# Editing a minibinder against a DJ-1 family protein

The starting design was a 73-residue minibinder that laid two helices against a DJ-1 family protein from Oscillospiraceae.

Target: MIYIFLEKGFEEVEAMAPIDILRRAGAEVSTVGEGGKEVMSGRGVKVMADLVENDVSLENMDMVILPGGPGTSNHEKSPMVRASLNHCAQNGKYIAAICAAPSVLGHLGLLKGHNAVCFPGYEKELGADKVLHDPVCVSGKIITARGAGVAVDFALKLVEVLYGKEKSQEIRKDIQCV

Starting design: NKDRKRRREKAKRLLQSAKDYEEAILFQAKKAKDDKDDKDDKKKARKQIRELARKADKALIEAIIAQEEAEEQ

Here is the predicted structure of the unmutated complex.
Amino acid sequence: MIYIFLEKGFEEVEAMAPIDILRRAGAEVSTVGEGGKEVMSGRGVKVMADLVENDVSLENMDMVILPGGPGTSNHEKSPMVRASLNHCAQNGKYIAAICAAPSVLGHLGLLKGHNAVCFPGYEKELGADKVLHDPVCVSGKIITARGAGVAVDFALKLVEVLYGKEKSQEIRKDIQCV
Amino acid sequence: NKDRKRRREKAKRLLQSAKDYEEAILFQAKKAKDDKDDKDDKKKARKQIRELARKADKALIEAIIAQEEAEEQ
């Protein structure tokens, strides 16, 4: 199961691109509403998540995805988000974070020994070995991306690490990437 | 020594992760208490509490081992 955590104030593009693209790849993706199933985005889109935080299972967890946005700091206030990130790091599962959300990983010390990217201004919060400038960075089982403008590339990289380059390229063509 | 510092940092992170798992246990326990009449929610919360407890115990044990290995040098 892939879990994407929707915080109050989530960035719409950064959340929806992974959901859409991973489901096109045949992935089992559950959205998790932080603080309840009904979640308001940063730009006033109200969504109904599939699950609440209490419904997340560590047993079936293959990947955790953290979108950014104005409410990014809310991720690390959730006990279930912190437990999920610790579980993934300790058990060789994937962690993906985009925009400001890589700073959540940095605050938890999870980027020590890793390269990472983030939205401009969060570099000092990462605690990464090297902060790169690439749109998307793969460092072991940790995938980071700069922000909403690369959300499709971010999602296609997640497909690539889970299902291979051919599946990712097939979806890239199907959704009309340039 | 670089190895000793790395093992102490590993122990510290594992102790913090055990604390984070314990906070998630309390979060699940609160939900189960608040959903008094839903047997499926209580059963799910108990299963998740047991899983979180195993993770907390494992992290604590590994932290103790990492600390002991750091002190042996």

Binder helix 1 ran along the target's helical surface from Pro79 to Gln90 and reached over to its Glu53 and Asn54. Helix 2 met target Asn54 through Glu59, plus His87. All structures and outcomes here were computed, and none has been tested experimentally. Each mutant was compared with the template, meaning the best design so far.

## F27H

The F27H mutant's predicted grip on the target was looser than before. Phe27, on helix 1, had rested against target Glu53, Asn54, Pro79 and Met80, whereas histidine kept only Pro79. The smaller, more polar ring probably covered this partly hydrophobic patch less well, and the edit was dropped.

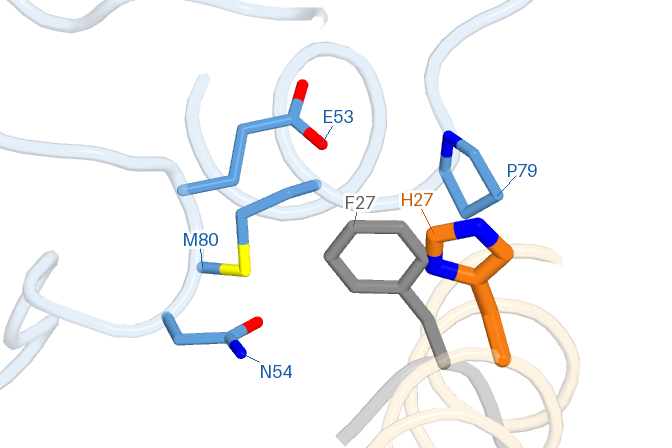
F27H beside target Glu53, Asn54, Pro79 and Met80, with the old side chain gray, the new one orange and target residues blue. Only one of the repeated predictions is pictured each time, with dashes for its possible hydrogen bonds; the text goes by what most predictions agree on, which may be fewer bonds.

## Q28F

Q28F made the binder bind far worse in the prediction. Gln28, on helix 1, had hydrogen-bonded to both the backbone and side chain of target Asn54. Phenylalanine touched target Glu53, Asn54 and Met80 but could form neither bond, and binder Phe27 lost contact with Met80, possibly through crowding. Gln28 stayed.

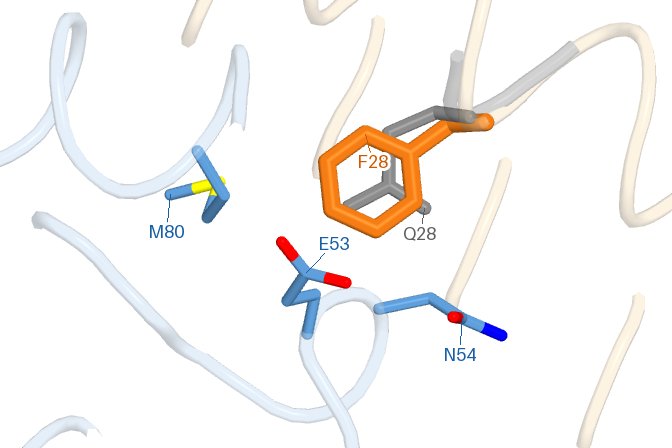
Q28F with target Glu53, Asn54 and Met80.

## D20F

D20F made predicted binding weaker. On helix 1, Asp20 had formed a salt bridge with target Arg82 and a hydrogen bond with Asn86. Phenylalanine lay against both and reached target Leu108, but that apparently did not repay the lost polar bonds. The template was unchanged.

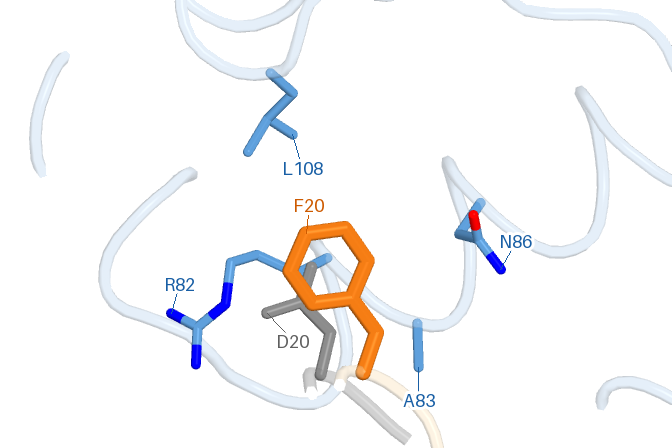
D20F among target Arg82, Ala83, Asn86 and Leu108.

## E9D+R13Q+Q28F

Taking on E9D+R13Q+Q28F brought a large loss of computed binding. Asp9 and Gln13, early in helix 1, only grazed the target, and their predecessors had contributed little. Phe28 again gave up the hydrogen bonds to target Asn54, while binder Phe27 lost Asn54 and Met80. Given its effect alone, Q28F was the likely cause. None was kept.

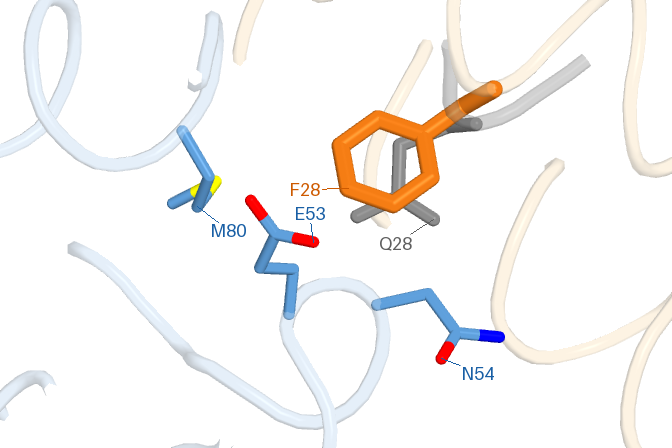
The Q28F edit of this mutant, near target Glu53, Asn54 and Met80.

## D20N+Y21H+F27K

Within helix 1, D20N+Y21H+F27K sharply decreased predicted affinity and was discarded. The mutant could not be placed reliably, so its contacts were unknown. It lacked Asp20's charge, Phe27's ring and Tyr21, which had leaned on target Ala83 and Asn86 and hydrogen-bonded to Gln90 and the His87 backbone. Any of these losses could have contributed.

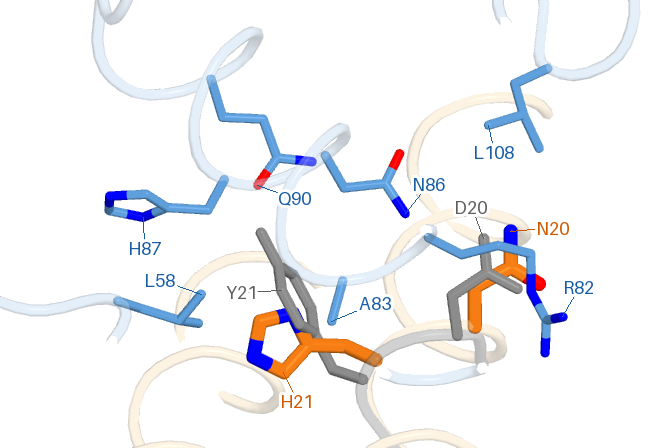
Y21H and D20N laid onto the template's pose, near target Arg82, Asn86, His87 and Gln90.

## A24R

The A24R mutant's modelled grip was far looser. Ala24 had sat against target Pro79, in the middle of helix 1's binding face. With arginine, no dependable binding arrangement emerged, plausibly because a long, charged side chain had no room there. Alanine stayed.

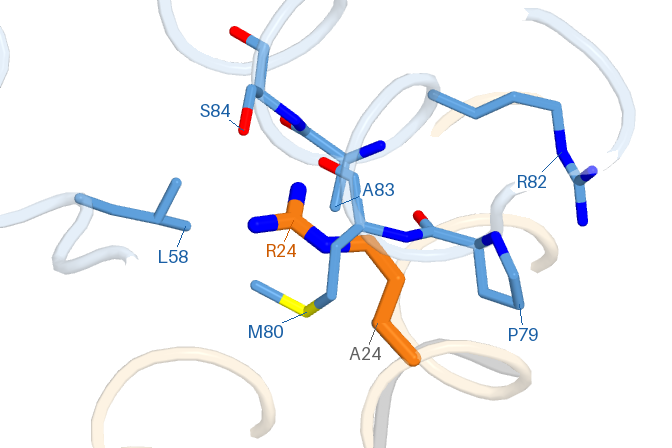
A24R superimposed on the template's pose, with target Leu58, Pro79, Met80 and Ala83.

## D41A+Q48H+E51L

With D41A+Q48H+E51L, all on helix 2, the binder was predicted to bind better. Position 41 made no lasting contact before or after. Gln48 had hydrogen-bonded to the target backbone at Asn54 and Val56; histidine kept the first bond and settled against target Ser57.

Leu51 retained Glu51's packing against target Leu58 and Glu59. It gave up a backbone hydrogen bond but also removed a negative charge next to Glu59. Relieving that repulsion may have helped, although no mutant separated the three edits. This became the template.

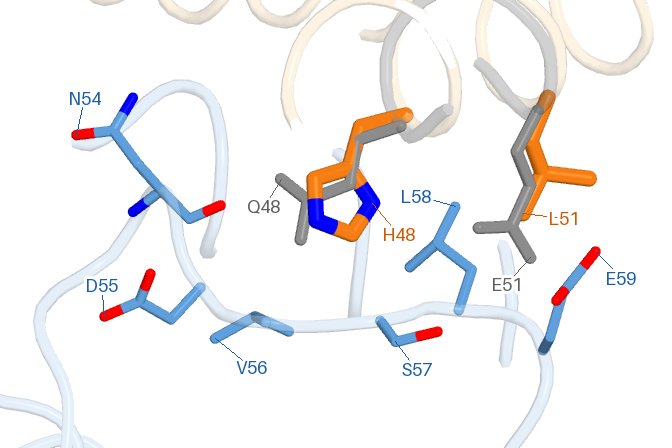
Q48H and E51L along the target stretch from Asn54 to Glu59.

## D20L+E23M+K47D

D20L+E23M+K47D made computed binding weaker than the new template's. Binder Asp20 and Glu23 had paired with target Arg82, and binder Lys47 with target Glu59. Leu20 still touched Arg82 and Asn86, Met23 only brushed target Pro79, and Asp47 found no stable partner. Losing the salt bridges probably hurt, and the set was dropped.

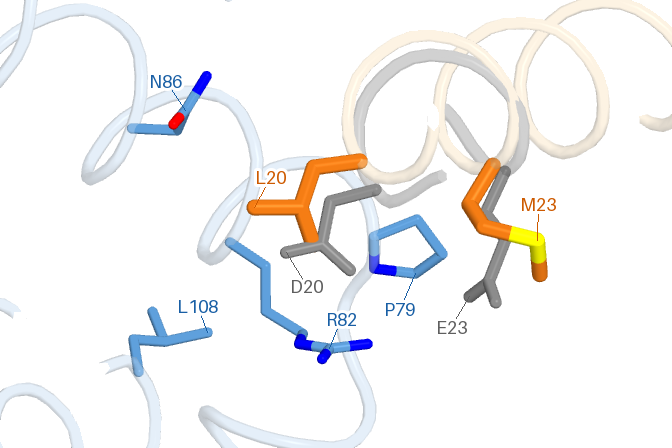
D20L and E23M near target Pro79, Arg82, Asn86 and Leu108.

## Y21F+D34E+H48L

Adopting Y21F+D34E+H48L led to a predicted loss of binding. Phe21 lay against target Ala83, Asn86, His87 and Gln90 but lacked tyrosine's hydrogen-bonding hydroxyl. Leu48 traded the bond to target Asn54's backbone for contact with Leu58, while position 34 remained off the interface. Added packing seemed a poor substitute for hydrogen bonds, though no single edit could be blamed. The template stood.

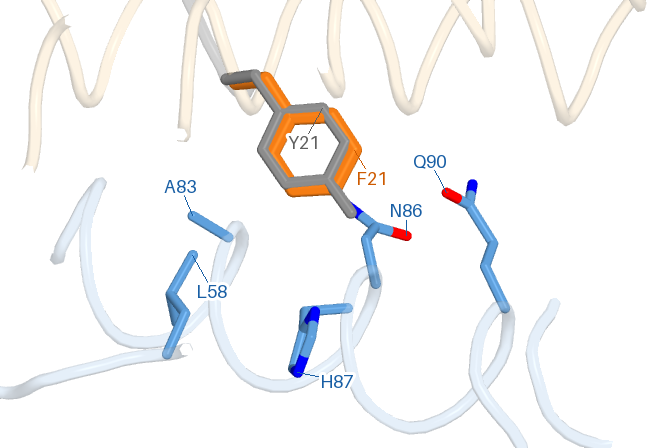
Y21F with target Leu58, Ala83, Asn86, His87 and Gln90.

## Q28F+D37G+E62L

The Q28F+D37G+E62L change greatly decreased the binder's expected affinity and was set aside. Neither loop position 37 nor helix 2 position 62 engaged the target, before or after. Phe28 once more removed the hydrogen bonds to target Asn54, and binder Phe27 lost Asn54 and Met80, pointing again to Q28F.

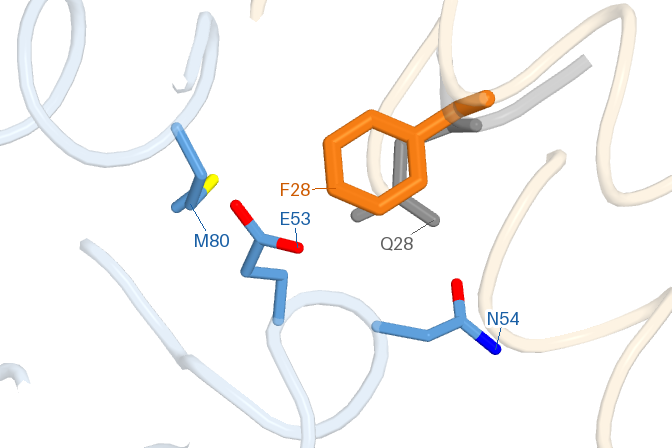
Q28F in this mutant, alongside target Glu53, Asn54 and Met80.

## D20Q+Y21Q+Q28N

The D20Q+Y21Q+Q28N mutant's computed grip was much looser, and its placement was too uncertain to read contacts from. All three helix 1 positions stayed polar, but 20 lost its charge, 21 its ring and 28 some reach. Polarity alone apparently was not enough, and the edits were dropped.

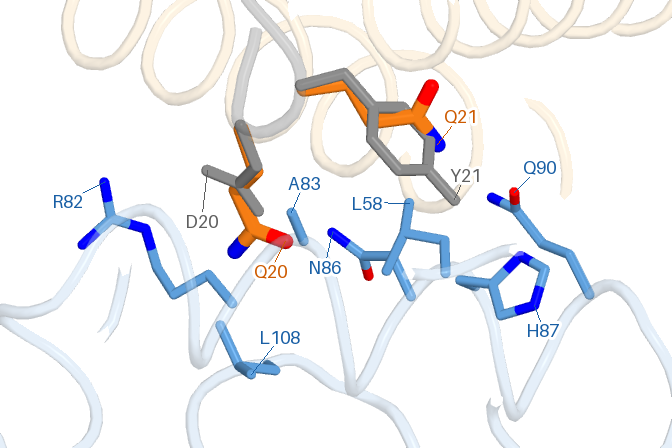
Y21Q and D20Q overlaid on the template's pose, by target Arg82, Asn86, His87 and Gln90.

## D20W+E23I+F27S

D20W+E23I+F27S made the binder bind far worse, as modelled. No trustworthy complex emerged to explain it. However, helix 1 had lost both acidic partners of target Arg82 and the ring covering Pro79 and Met80, which plausibly removed two anchors at once. Nothing was carried forward.

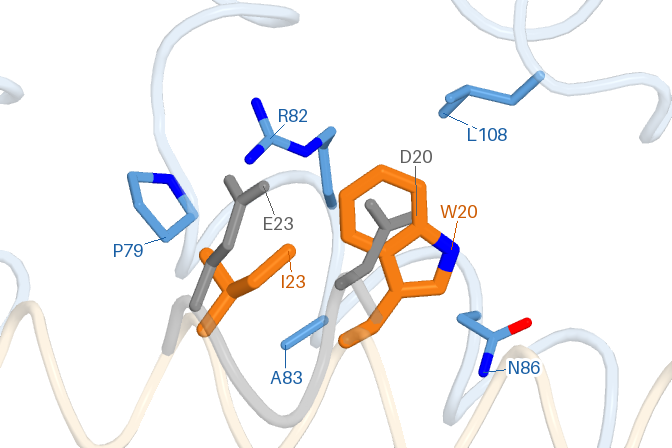
D20W and E23I with target Pro79, Arg82, Ala83, Asn86 and Leu108.

## A24Y

A24Y made predicted binding much weaker. Where alanine had fitted against target Pro79, tyrosine left the binder without a well-defined position. An aromatic and a charged replacement had now behaved alike, suggesting that size was the problem. The template kept Ala24.

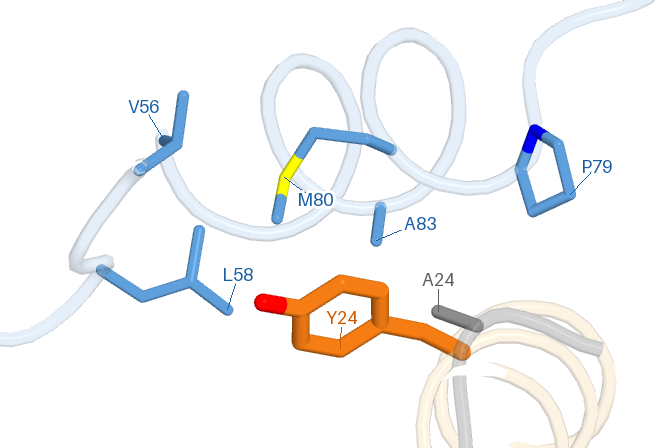
A24Y among target Val56, Leu58, Pro79, Met80 and Ala83.

## K10R

Taking on K10R produced essentially no change in modelled binding. Neither lysine nor arginine at this helix 1 position held a steady contact with the target, and the charge was conserved. The edit was not kept.

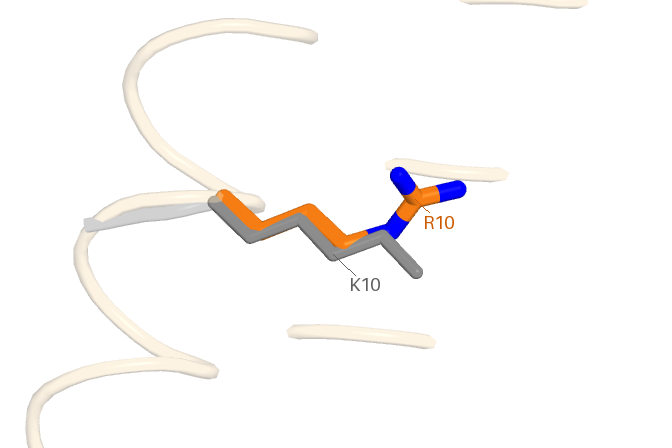
K10R, with no target residue near enough to draw.

## S17Q+H48F+L51N

Within the binder, S17Q+H48F+L51N steeply decreased predicted affinity. Ser17 had touched target Asn86 and hydrogen-bonded to Gln90, while binder His48 and Leu51 had held the stretch from Asn54 to Glu59. The mutant could not be positioned with confidence, so contacts could not show which edit mattered. All three were discarded.

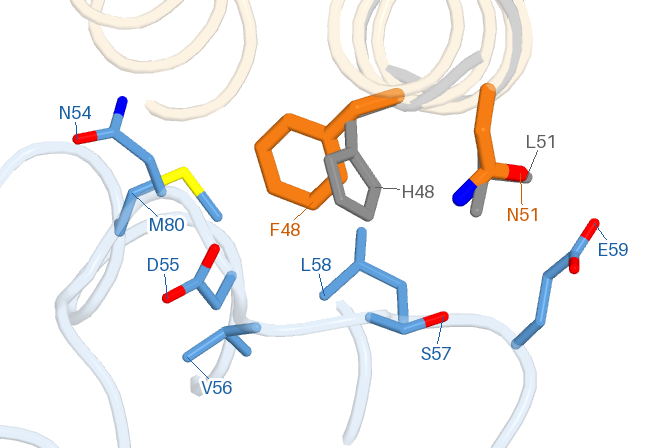
H48F and L51N laid onto the template's pose, along target Asn54 to Glu59.

## K55D

The K55D mutant's predicted grip was tighter than before. Both lysine and aspartate at this helix 2 position hydrogen-bonded to target His87, and contact with target Leu58 passed from binder Leu51 to Leu52. A short carboxylate may have suited the histidine better than a long, positive side chain, but the contacts did not clearly explain the gain. This became the template.

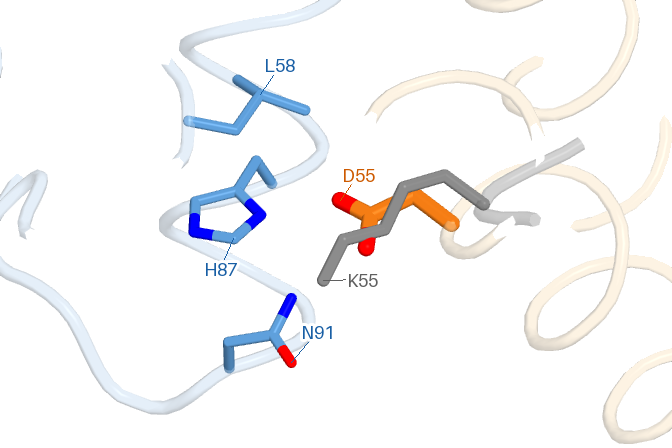
K55D near target Leu58, His87 and Asn91.

## S17A

With S17A, the binder was expected to bind about as well as the template. Alanine on helix 1 kept the contact with target Asn86 and lost the hydrogen bond to Gln90, suggesting that this bond added little. Ser17 stayed.

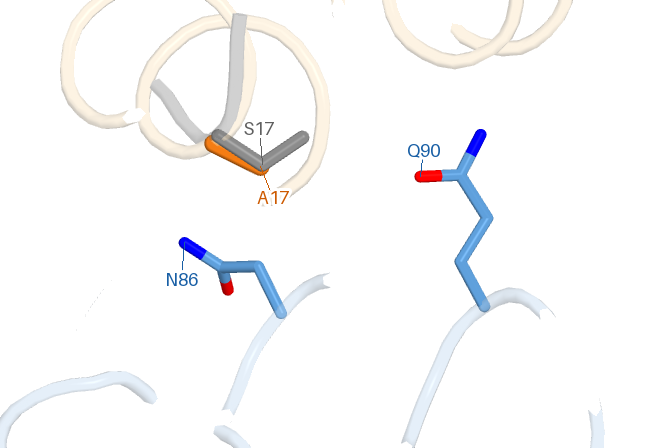
S17A beside target Asn86 and Gln90.

## What this target wants from a binder

The best design carried D41A+Q48H+E51L+K55D. It had a confidently modelled interface and was predicted to bind far better than the start.

Final design: NKDRKRRREKAKRLLQSAKDYEEAILFQAKKAKDDKDDKDAKKKARKHIRLLARDADKALIEAIIAQEEAEEQ

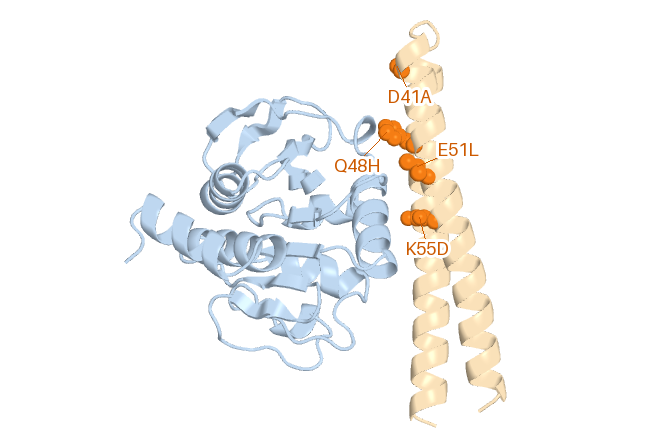
The final complex, with the target pale blue, the binder pale orange and side chains that differ from the start as orange spheres.

On binder helix 1, the predictions favored Asp20 and probably Glu23 as acids facing target Arg82, and Tyr21 with its hydroxyl available to target His87 and Gln90. They also favored a small Ala24 against target Pro79, the hydrophobic ring of Phe27 over Pro79 and Met80, and Gln28 hydrogen-bonding to target Asn54. Position 17 accepted serine or alanine.

On helix 2, they favored aspartate over lysine at position 55, opposite target His87. They also favored His48 bonding to target Asn54's backbone and an uncharged Leu51 beside target Glu59, though these were introduced only together, along with Ala41.

The predictions argued against bulk at position 24, phenylalanine at 28, and giving up the polar bonds to target Arg82 and Asn54 for extra hydrophobic contact.